User: The target is a thioredoxin family protein from Halorarius: MTVSLKDFYADWCGPCKTQDPILEELEAEFPDVNFEKVNVDEQQDVANEYQVRSLPTLVVENDDGIVERFVGVTQRDELETALQEAGA

The starting design is a 91-residue minibinder: GVEFEREDDGSVLIRVYRRLSKREMKRIIRRGARLAGITNLIFEDDDDDDDVLDLAAYAIDDDDDDGYRLFPAYEPLGDDRYLYQFKLLKQ

The predicted pose of the binder on its target:
Amino acid sequence: MTVSLKDFYADWCGPCKTQDPILEELEAEFPDVNFEKVNVDEQQDVANEYQVRSLPTLVVENDDGIVERFVGVTQRDELETALQEAGA
Amino acid sequence: GVEFEREDDGSVLIRVYRRLSKREMKRIIRRGARLAGITNLIFEDDDDDDDVLDLAAYAIDDDDDDGYRLFPAYEPLGDDRYLYQFKLLKQ
Repeated sequence: MTVSLKDFYADWCGPCKTQDPILEELEAEFPDVNFEKVNVDEQQDVANEYQVRSLPTLVVENDDGIVERFVGVTQRDELETALQEAGA
Repeated sequence: GVEFEREDDGSVLIRVYRRLSKREMKRIIRRGARLAGITNLIFEDDDDDDDVLDLAAYAIDDDDDDGYRLFPAYEPLGDDRYLYQFKLLKQ
């Protein structure tokens, strides 16, 4: 099962910078999870595909599809639970 | 209170220090948008009472073929306080 977390962000987004260290800790704990950063200013087509309307938006997905979507700065415990649900 | 700040990158930062109704938050966002020269902001979720922070809006300029979408960013700070930041992005 391939598990990924997409982090939709923008360079101007202050709250996204608050999210970054939380994701860095998760990357260290889940080395087999594919952490992807998607800059909504540069990849508008991907942001539209995932219907991202606010930042940060975090999408946990696996081979079966989207497991969970989070809007706004999201704490580690919620993300950890979603990653485990996805198979990580 | 609320505090407004226009950032060098063209975004608007709003610091909110109390609980706001959805109507109050829409009014505050419109004030922030005027700092970026936008006076015709339209909110998409008129009958949604659940969450003042799940607001989407856009603007259409008759003199410009491109429209703008309000792209917000959000960080809760606890005790009904939060950071709300947005930028108007050309579509």

Where do they meet?

Expert: Binder strands 4 and 5 lie against target W12 to T18, V40 and V52 to L55, with D41, Q44, N48 and V71 to V73 nearby. All structures and outcomes here are computed predictions, not measurements. Each design is compared with the baseline, the best so far.

User: Take F to M at position 71 and K to M at position 87. Both old residues touch target W12, and F71 also meets V40, V52, R53 and L55. Would this hurt the binder's grip?

Expert: Yes, predicted binding is far weaker, with no reliable pose. Changing both neighbours of target W12 may unsettle the packing around its ring.

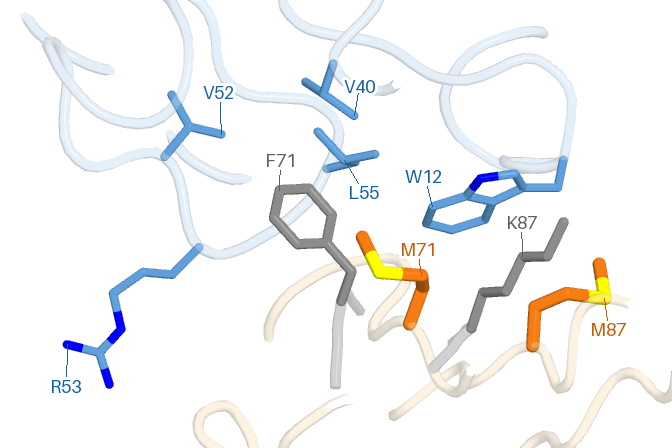
F to M at position 71 and K to M at position 87 near target W12 and V40, with old side chains gray, new ones orange and target residues blue. Each close-up shows one of several predicted models, with close polar atoms joined by dashes; the discussion ignores those that don't recur across predictions.

User: Suppose we introduce L to Q at position 53 and P to V at position 72. Loop residue L53 has no lasting contact; P72 touches target S54 and pairs with L55's backbone. What happens?

Expert: Predicted binding increases, making this the baseline. Q53 makes a backbone hydrogen bond to target S54 and touches V71. V72 pairs with the backbones of target R53 and L55, while binder Y74 loses its pairing. Valine supplies the backbone NH that proline lacks, which may help, though neither edit is isolated.

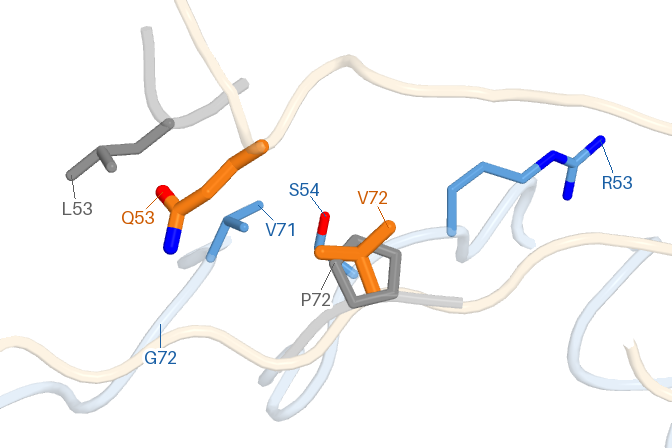
P to V at position 72 and L to Q at position 53, near target R53, S54 and V71.

User: What's the likely effect of R to S at position 15, A to S at position 56, I to K at position 60 and L to Q at position 89? A56 touches target R53, L89 touches D41 and Q44, and the others lack steady contacts.

Expert: Likely a gain, and all four carry forward. Q89 hydrogen-bonds to target D41 and V40's backbone, still touching Q44. S56 only grazes target R53; S15 and K60 stay clear. An amide plausibly suits this polar patch better than leucine, but the credit is shared.

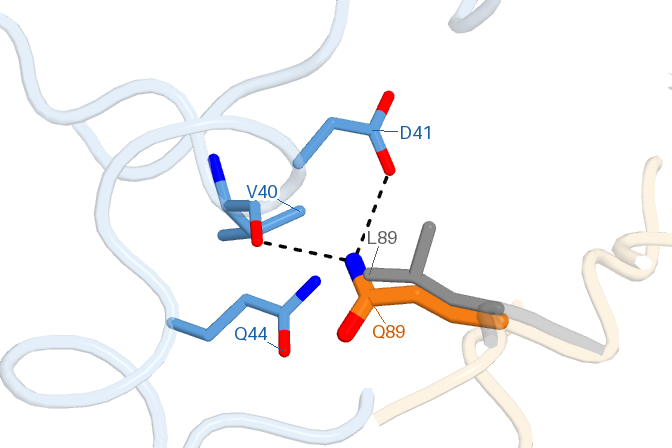
L to Q at position 89, beside target V40, D41 and Q44.

User: Q85 touches target W12 and hydrogen-bonds to the W12 and G14 backbones; Q89 bonds to V40 and D41. Do Q to F at position 85 and Q to M at position 89 tighten binding?

Expert: No; predicted binding is much weaker. F85 rests on target W12 and M89 on V40, D41 and Q44, but the hydrogen bonds vanish. Packing apparently cannot replace them.

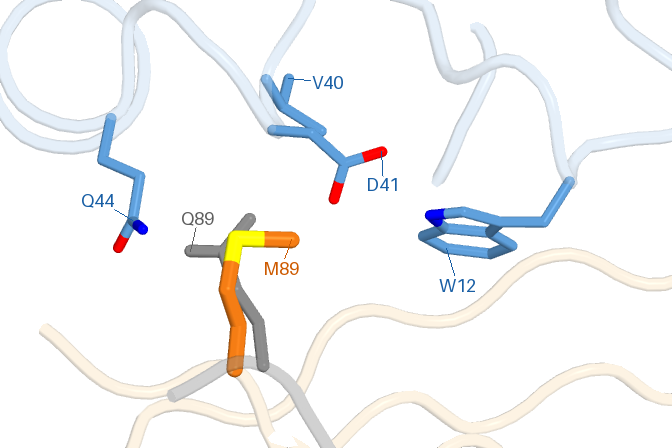
Q to M at position 89, with target V40, D41 and Q44.

User: Do Q to I at position 53 and L to Y at position 70 raise, lower or preserve binding? Q53 meets target S54 and V71; L70 grazes R53.

Expert: They lower predicted binding sharply, and no dependable pose emerges. Branched isoleucine might strain the loop, or tyrosine crowd the strand, but no contacts are available to say.

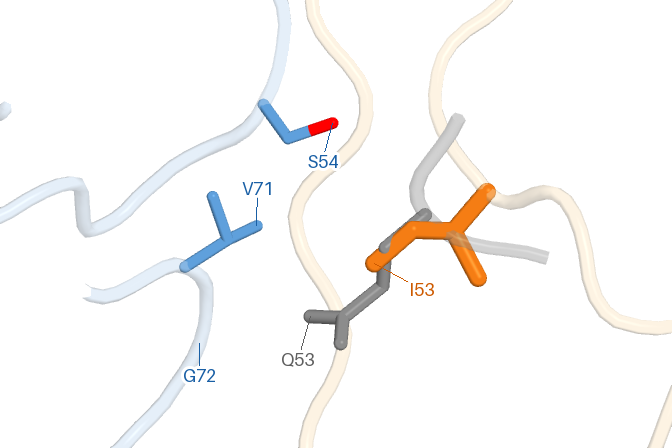
Q to I at position 53, near target S54, V71 and G72.

User: Would R to G at position 69 and E to K at position 75 hurt? R69 lies against target R53, a like charge. E75 touches P15 and hydrogen-bonds to T18.

Expert: Yes, modelled binding falls steeply. G69 loses contact, K75 keeps target P15 and the T18 bond, and binder Q89 and K90 lose backbone-directed or backbone-made hydrogen bonds. Glycine may loosen the strand, though the charge reversal could also matter.

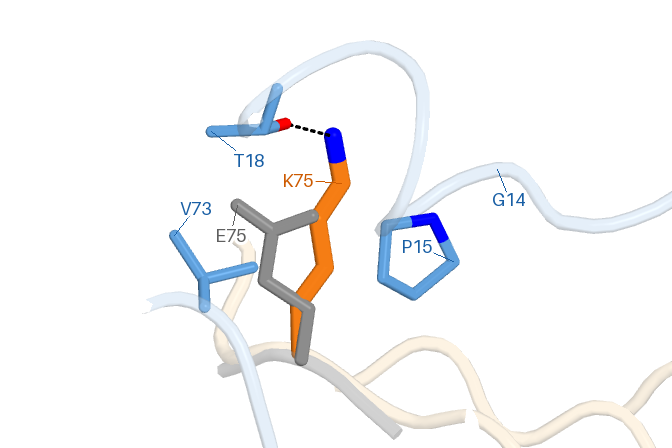
E to K at position 75, beside target P15 and T18.

User: Consider L to Y at position 13, L to I at position 70, F to K at position 71 and L to H at position 83. L13 and F71 rest on target W12, L70 grazes R53, and L83 grazes G14 and P15. What happens?

Expert: Predicted binding drops greatly, without a credible pose. Lysine in F71's largely hydrophobic niche, beside positive target R53, is one suspect among the four.

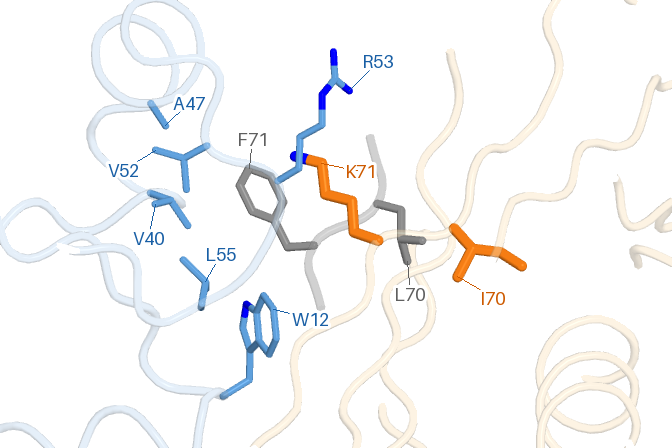
F to K at position 71 and L to I at position 70, near target W12, V40 and R53.

User: What's the likely effect of S to A at position 56, V to K at position 72, E to Y at position 75 and Q to R at position 89? S56 grazes target R53, V72 pairs with R53 and L55, E75 bonds to T18, and Q89 to V40 and D41.

Expert: Likely a large loss. K72 keeps the pairing and bonds to target S54, and R89 forms a salt bridge with D41. But Y75 loses the T18 bond, and binder A56 and Q53 lose contact. Those losses may outweigh the new polar pairs.

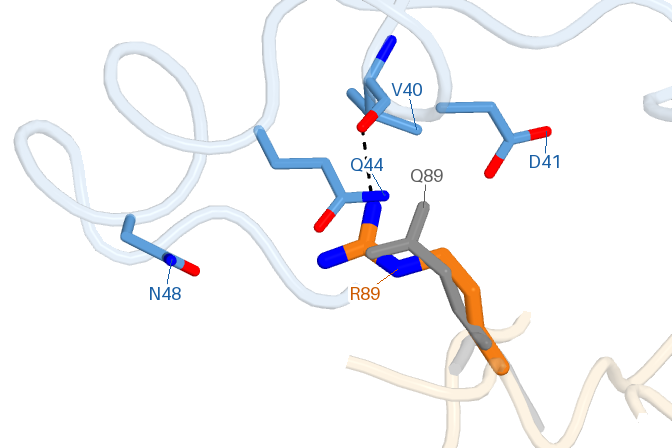
Q to R at position 89, near target V40, D41 and Q44.

User: With F to I at position 71 and A to Y at position 73, is binding tighter? F71 sits among target W12, V40 and V52; A73 against P15 and L55.

Expert: No; it is predicted to be far weaker, with no convincing placement. Tyrosine probably overfills alanine's space, though isoleucine may contribute.

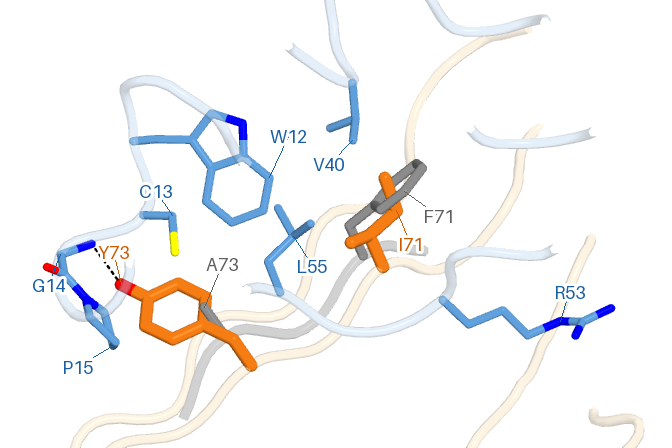
F to I at position 71 and A to Y at position 73, near target W12, P15 and L55.

User: Do Q to R at position 53 and F to L at position 71 raise, lower or preserve binding? Q53 meets target S54 and V71; F71 spans W12, V40, V52, R53 and L55.

Expert: They roughly preserve predicted binding, so the baseline stays. The new arginine keeps target V71 but loses the S54 bond. L71 touches only target W12 and R53, suggesting that the ring's wider reach is dispensable.

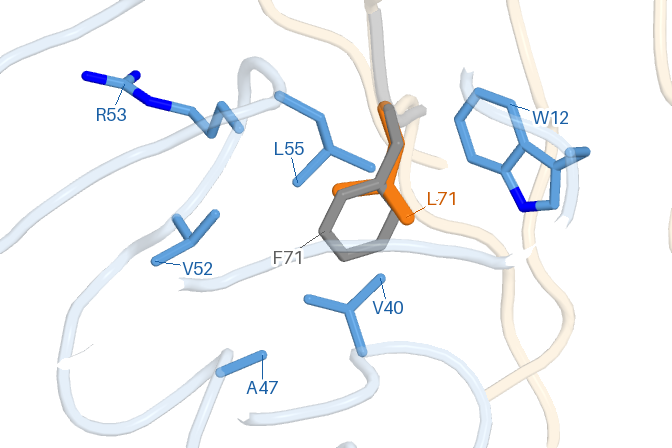
F to L at position 71, among target W12, V40 and R53.

User: Would L to D at position 55 and K to T at position 90 hurt? Binder L55 grazes target R53, and K90 makes a backbone hydrogen bond to Q44.

Expert: Yes, expected binding weakens. Neither new residue holds a contact, and binder Q53 leaves target S54 and V71. Binder R69 shifts to target Q44 and N48, apparently without compensating.

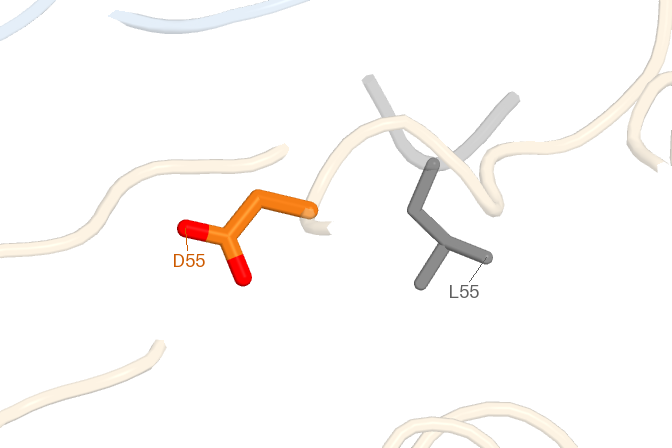
L to D at position 55, with the old binder overlaid on the new pose and no target residue close enough to draw.

User: Suppose we introduce F to L at position 71 and P to K at position 76. F71 fills the niche by target W12; P76 has no stable contact. What happens?

Expert: Predicted binding increases, and this becomes the baseline. L71 again touches target W12 and R53, while K76 makes no steady contact. The contacts don't explain the gain. Removing proline may relax the strand, or the earlier arginine at position 53 may have masked a benefit of leucine.

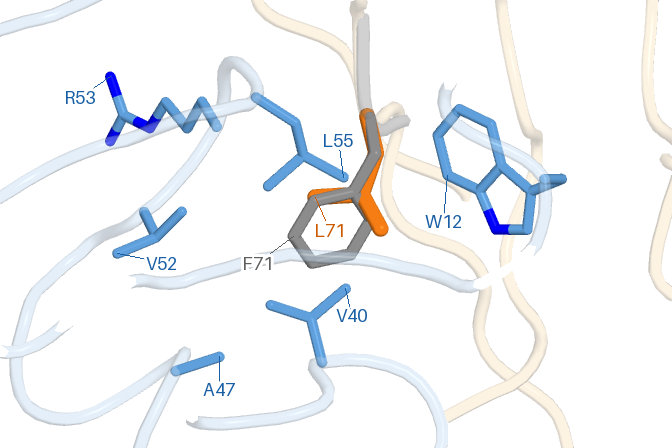
F to L at position 71, beside target W12 and R53.

User: What's the likely effect of D to E at position 47 and Y to V at position 74? Loop residue D47 is off the interface; Y74 grazes target P15 and L55.

Expert: Likely a loss. E47 stays clear and V74 grazes the same residues, so the contacts offer no explanation.

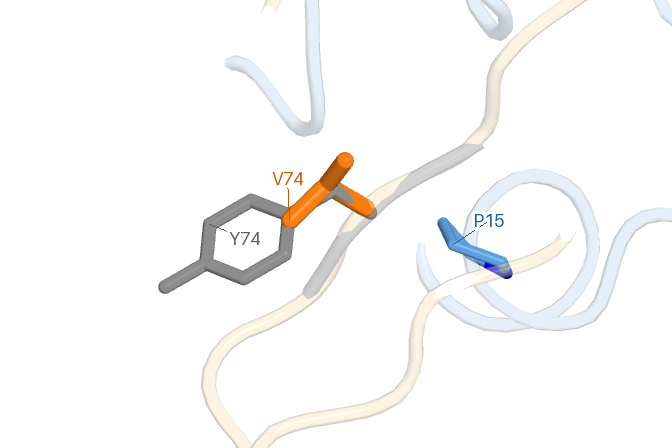
Y to V at position 74, near target P15.

User: Does Y to V at position 74 bind more tightly alongside D to E at position 48, another loop residue without target contact?

Expert: No; modelled binding is weaker than the baseline's. E48 makes no contact and V74 remains peripheral, leaving the cause unclear.

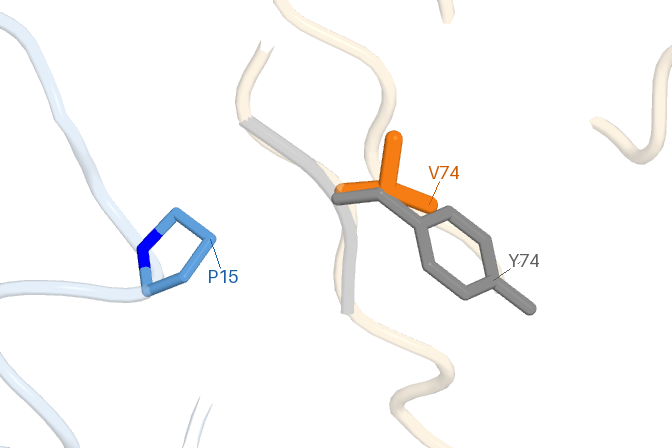
Y to V at position 74, with target P15.

User: Does Y to V at position 74 with M to A at position 25, a helix residue off the interface, raise, lower or preserve binding?

Expert: It about preserves predicted binding, and the baseline stands. A25 stays clear, and V74 still brushes target P15 and L55. Valine can apparently be tolerated, so the previous two losses cannot simply be blamed on it.

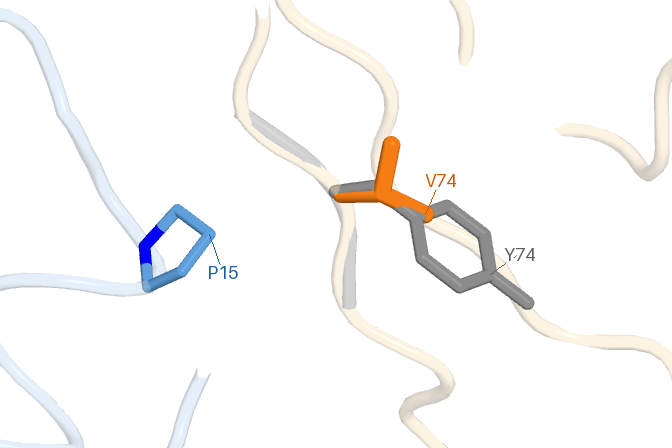
Target P15 beside Y to V at position 74.

User: Would Q to M at position 85 and Q to V at position 89 hurt? The glutamines hydrogen-bond to target W12 and G14, and to V40 and D41, respectively.

Expert: Yes, predicted binding weakens. M85 packs against target W12 and C13, while V89 scarcely reaches D41 and Q44. Again, losing the amides' hydrogen bonds is the likely cost.

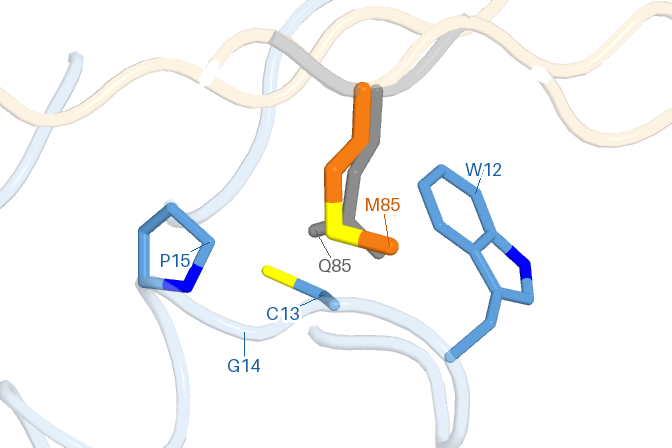
Q to M at position 85, beside target W12, C13 and G14.

User: Consider R to L at position 69 and A to R at position 73. R69 is near target R53; A73 nestles against P15 and L55. What happens?

Expert: Predicted binding decreases greatly, and no trustworthy pose remains. Like tyrosine, arginine is probably too large for position 73, though neither was tried alone.

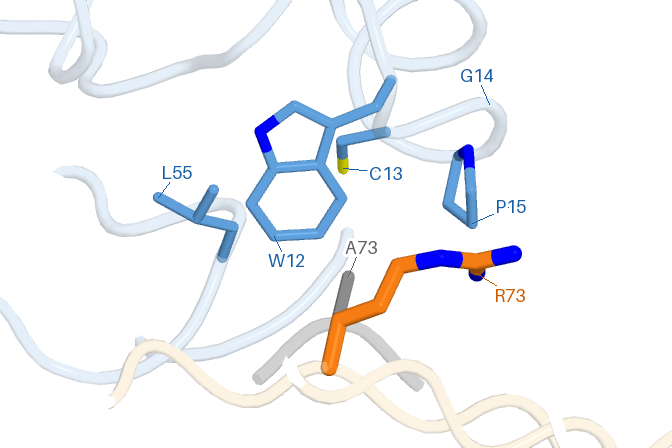
A to R at position 73, near target C13, P15 and L55.

User: What's the likely effect of Q to L at position 53, R to G at position 69, L to Y at position 71 and Q to S at position 85? Q53 meets target S54 and V71, R69 neighbours R53, L71 touches W12 and R53, and Q85 bonds to W12 and G14.

Expert: Likely a large loss. Y71 adds target V40 and L53 keeps the backbone bond to S54, but G69 has no contact. S85 touches target W12 without hydrogen bonds, probably being too short, and binder Q89 loses its V40 bond.

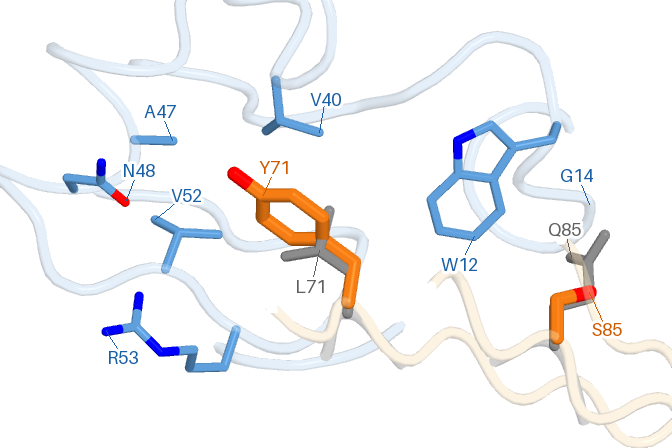
L to Y at position 71 and Q to S at position 85, near target W12, G14 and V40.

User: Which design is best overall?

Expert: The one adding L71 and K76 to the earlier S15, Q53, S56, K60, V72 and Q89. It is predicted to bind far better than the start: GVEFEREDDGSVLISVYRRLSKREMKRIIRRGARLAGITNLIFEDDDDDDDVQDLSAYAKDDDDDDGYRLLVAYEKLGDDRYLYQFKLQKQ

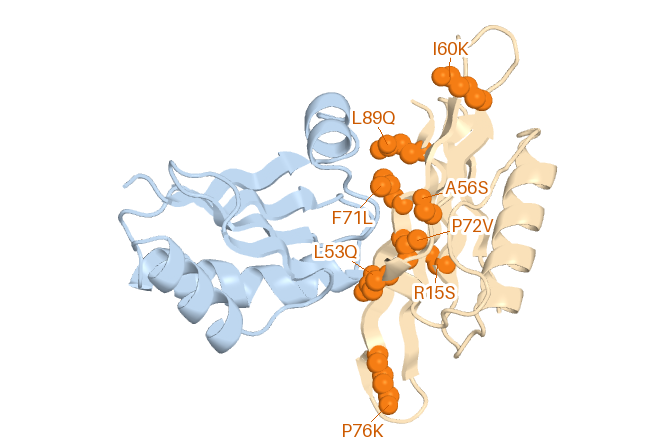
The final complex, with the target pale blue, the binder pale orange and side chains differing from the start as orange spheres.

User: What does this target want from a binder?

Expert: The predictions favor a strand paired with the backbone of target R53 and L55, with valine rather than proline at binder position 72. Position 71 suits leucine or phenylalanine against target W12, which binder L13 and K87 also cover; K87 additionally forms a salt bridge with D41. Position 73 appears to need a small side chain against target P15 and L55.

Around that core, they favor polar partners: binder Q85 for the target's W12 and G14 backbones, Q89 for V40 and D41, E75 for T18, and Q53 for S54. They disfavor bulk at position 73, hydrophobic replacements at 85 and 89, and glycine at 69. Since edits always came in groups, each single-position preference remains an inference.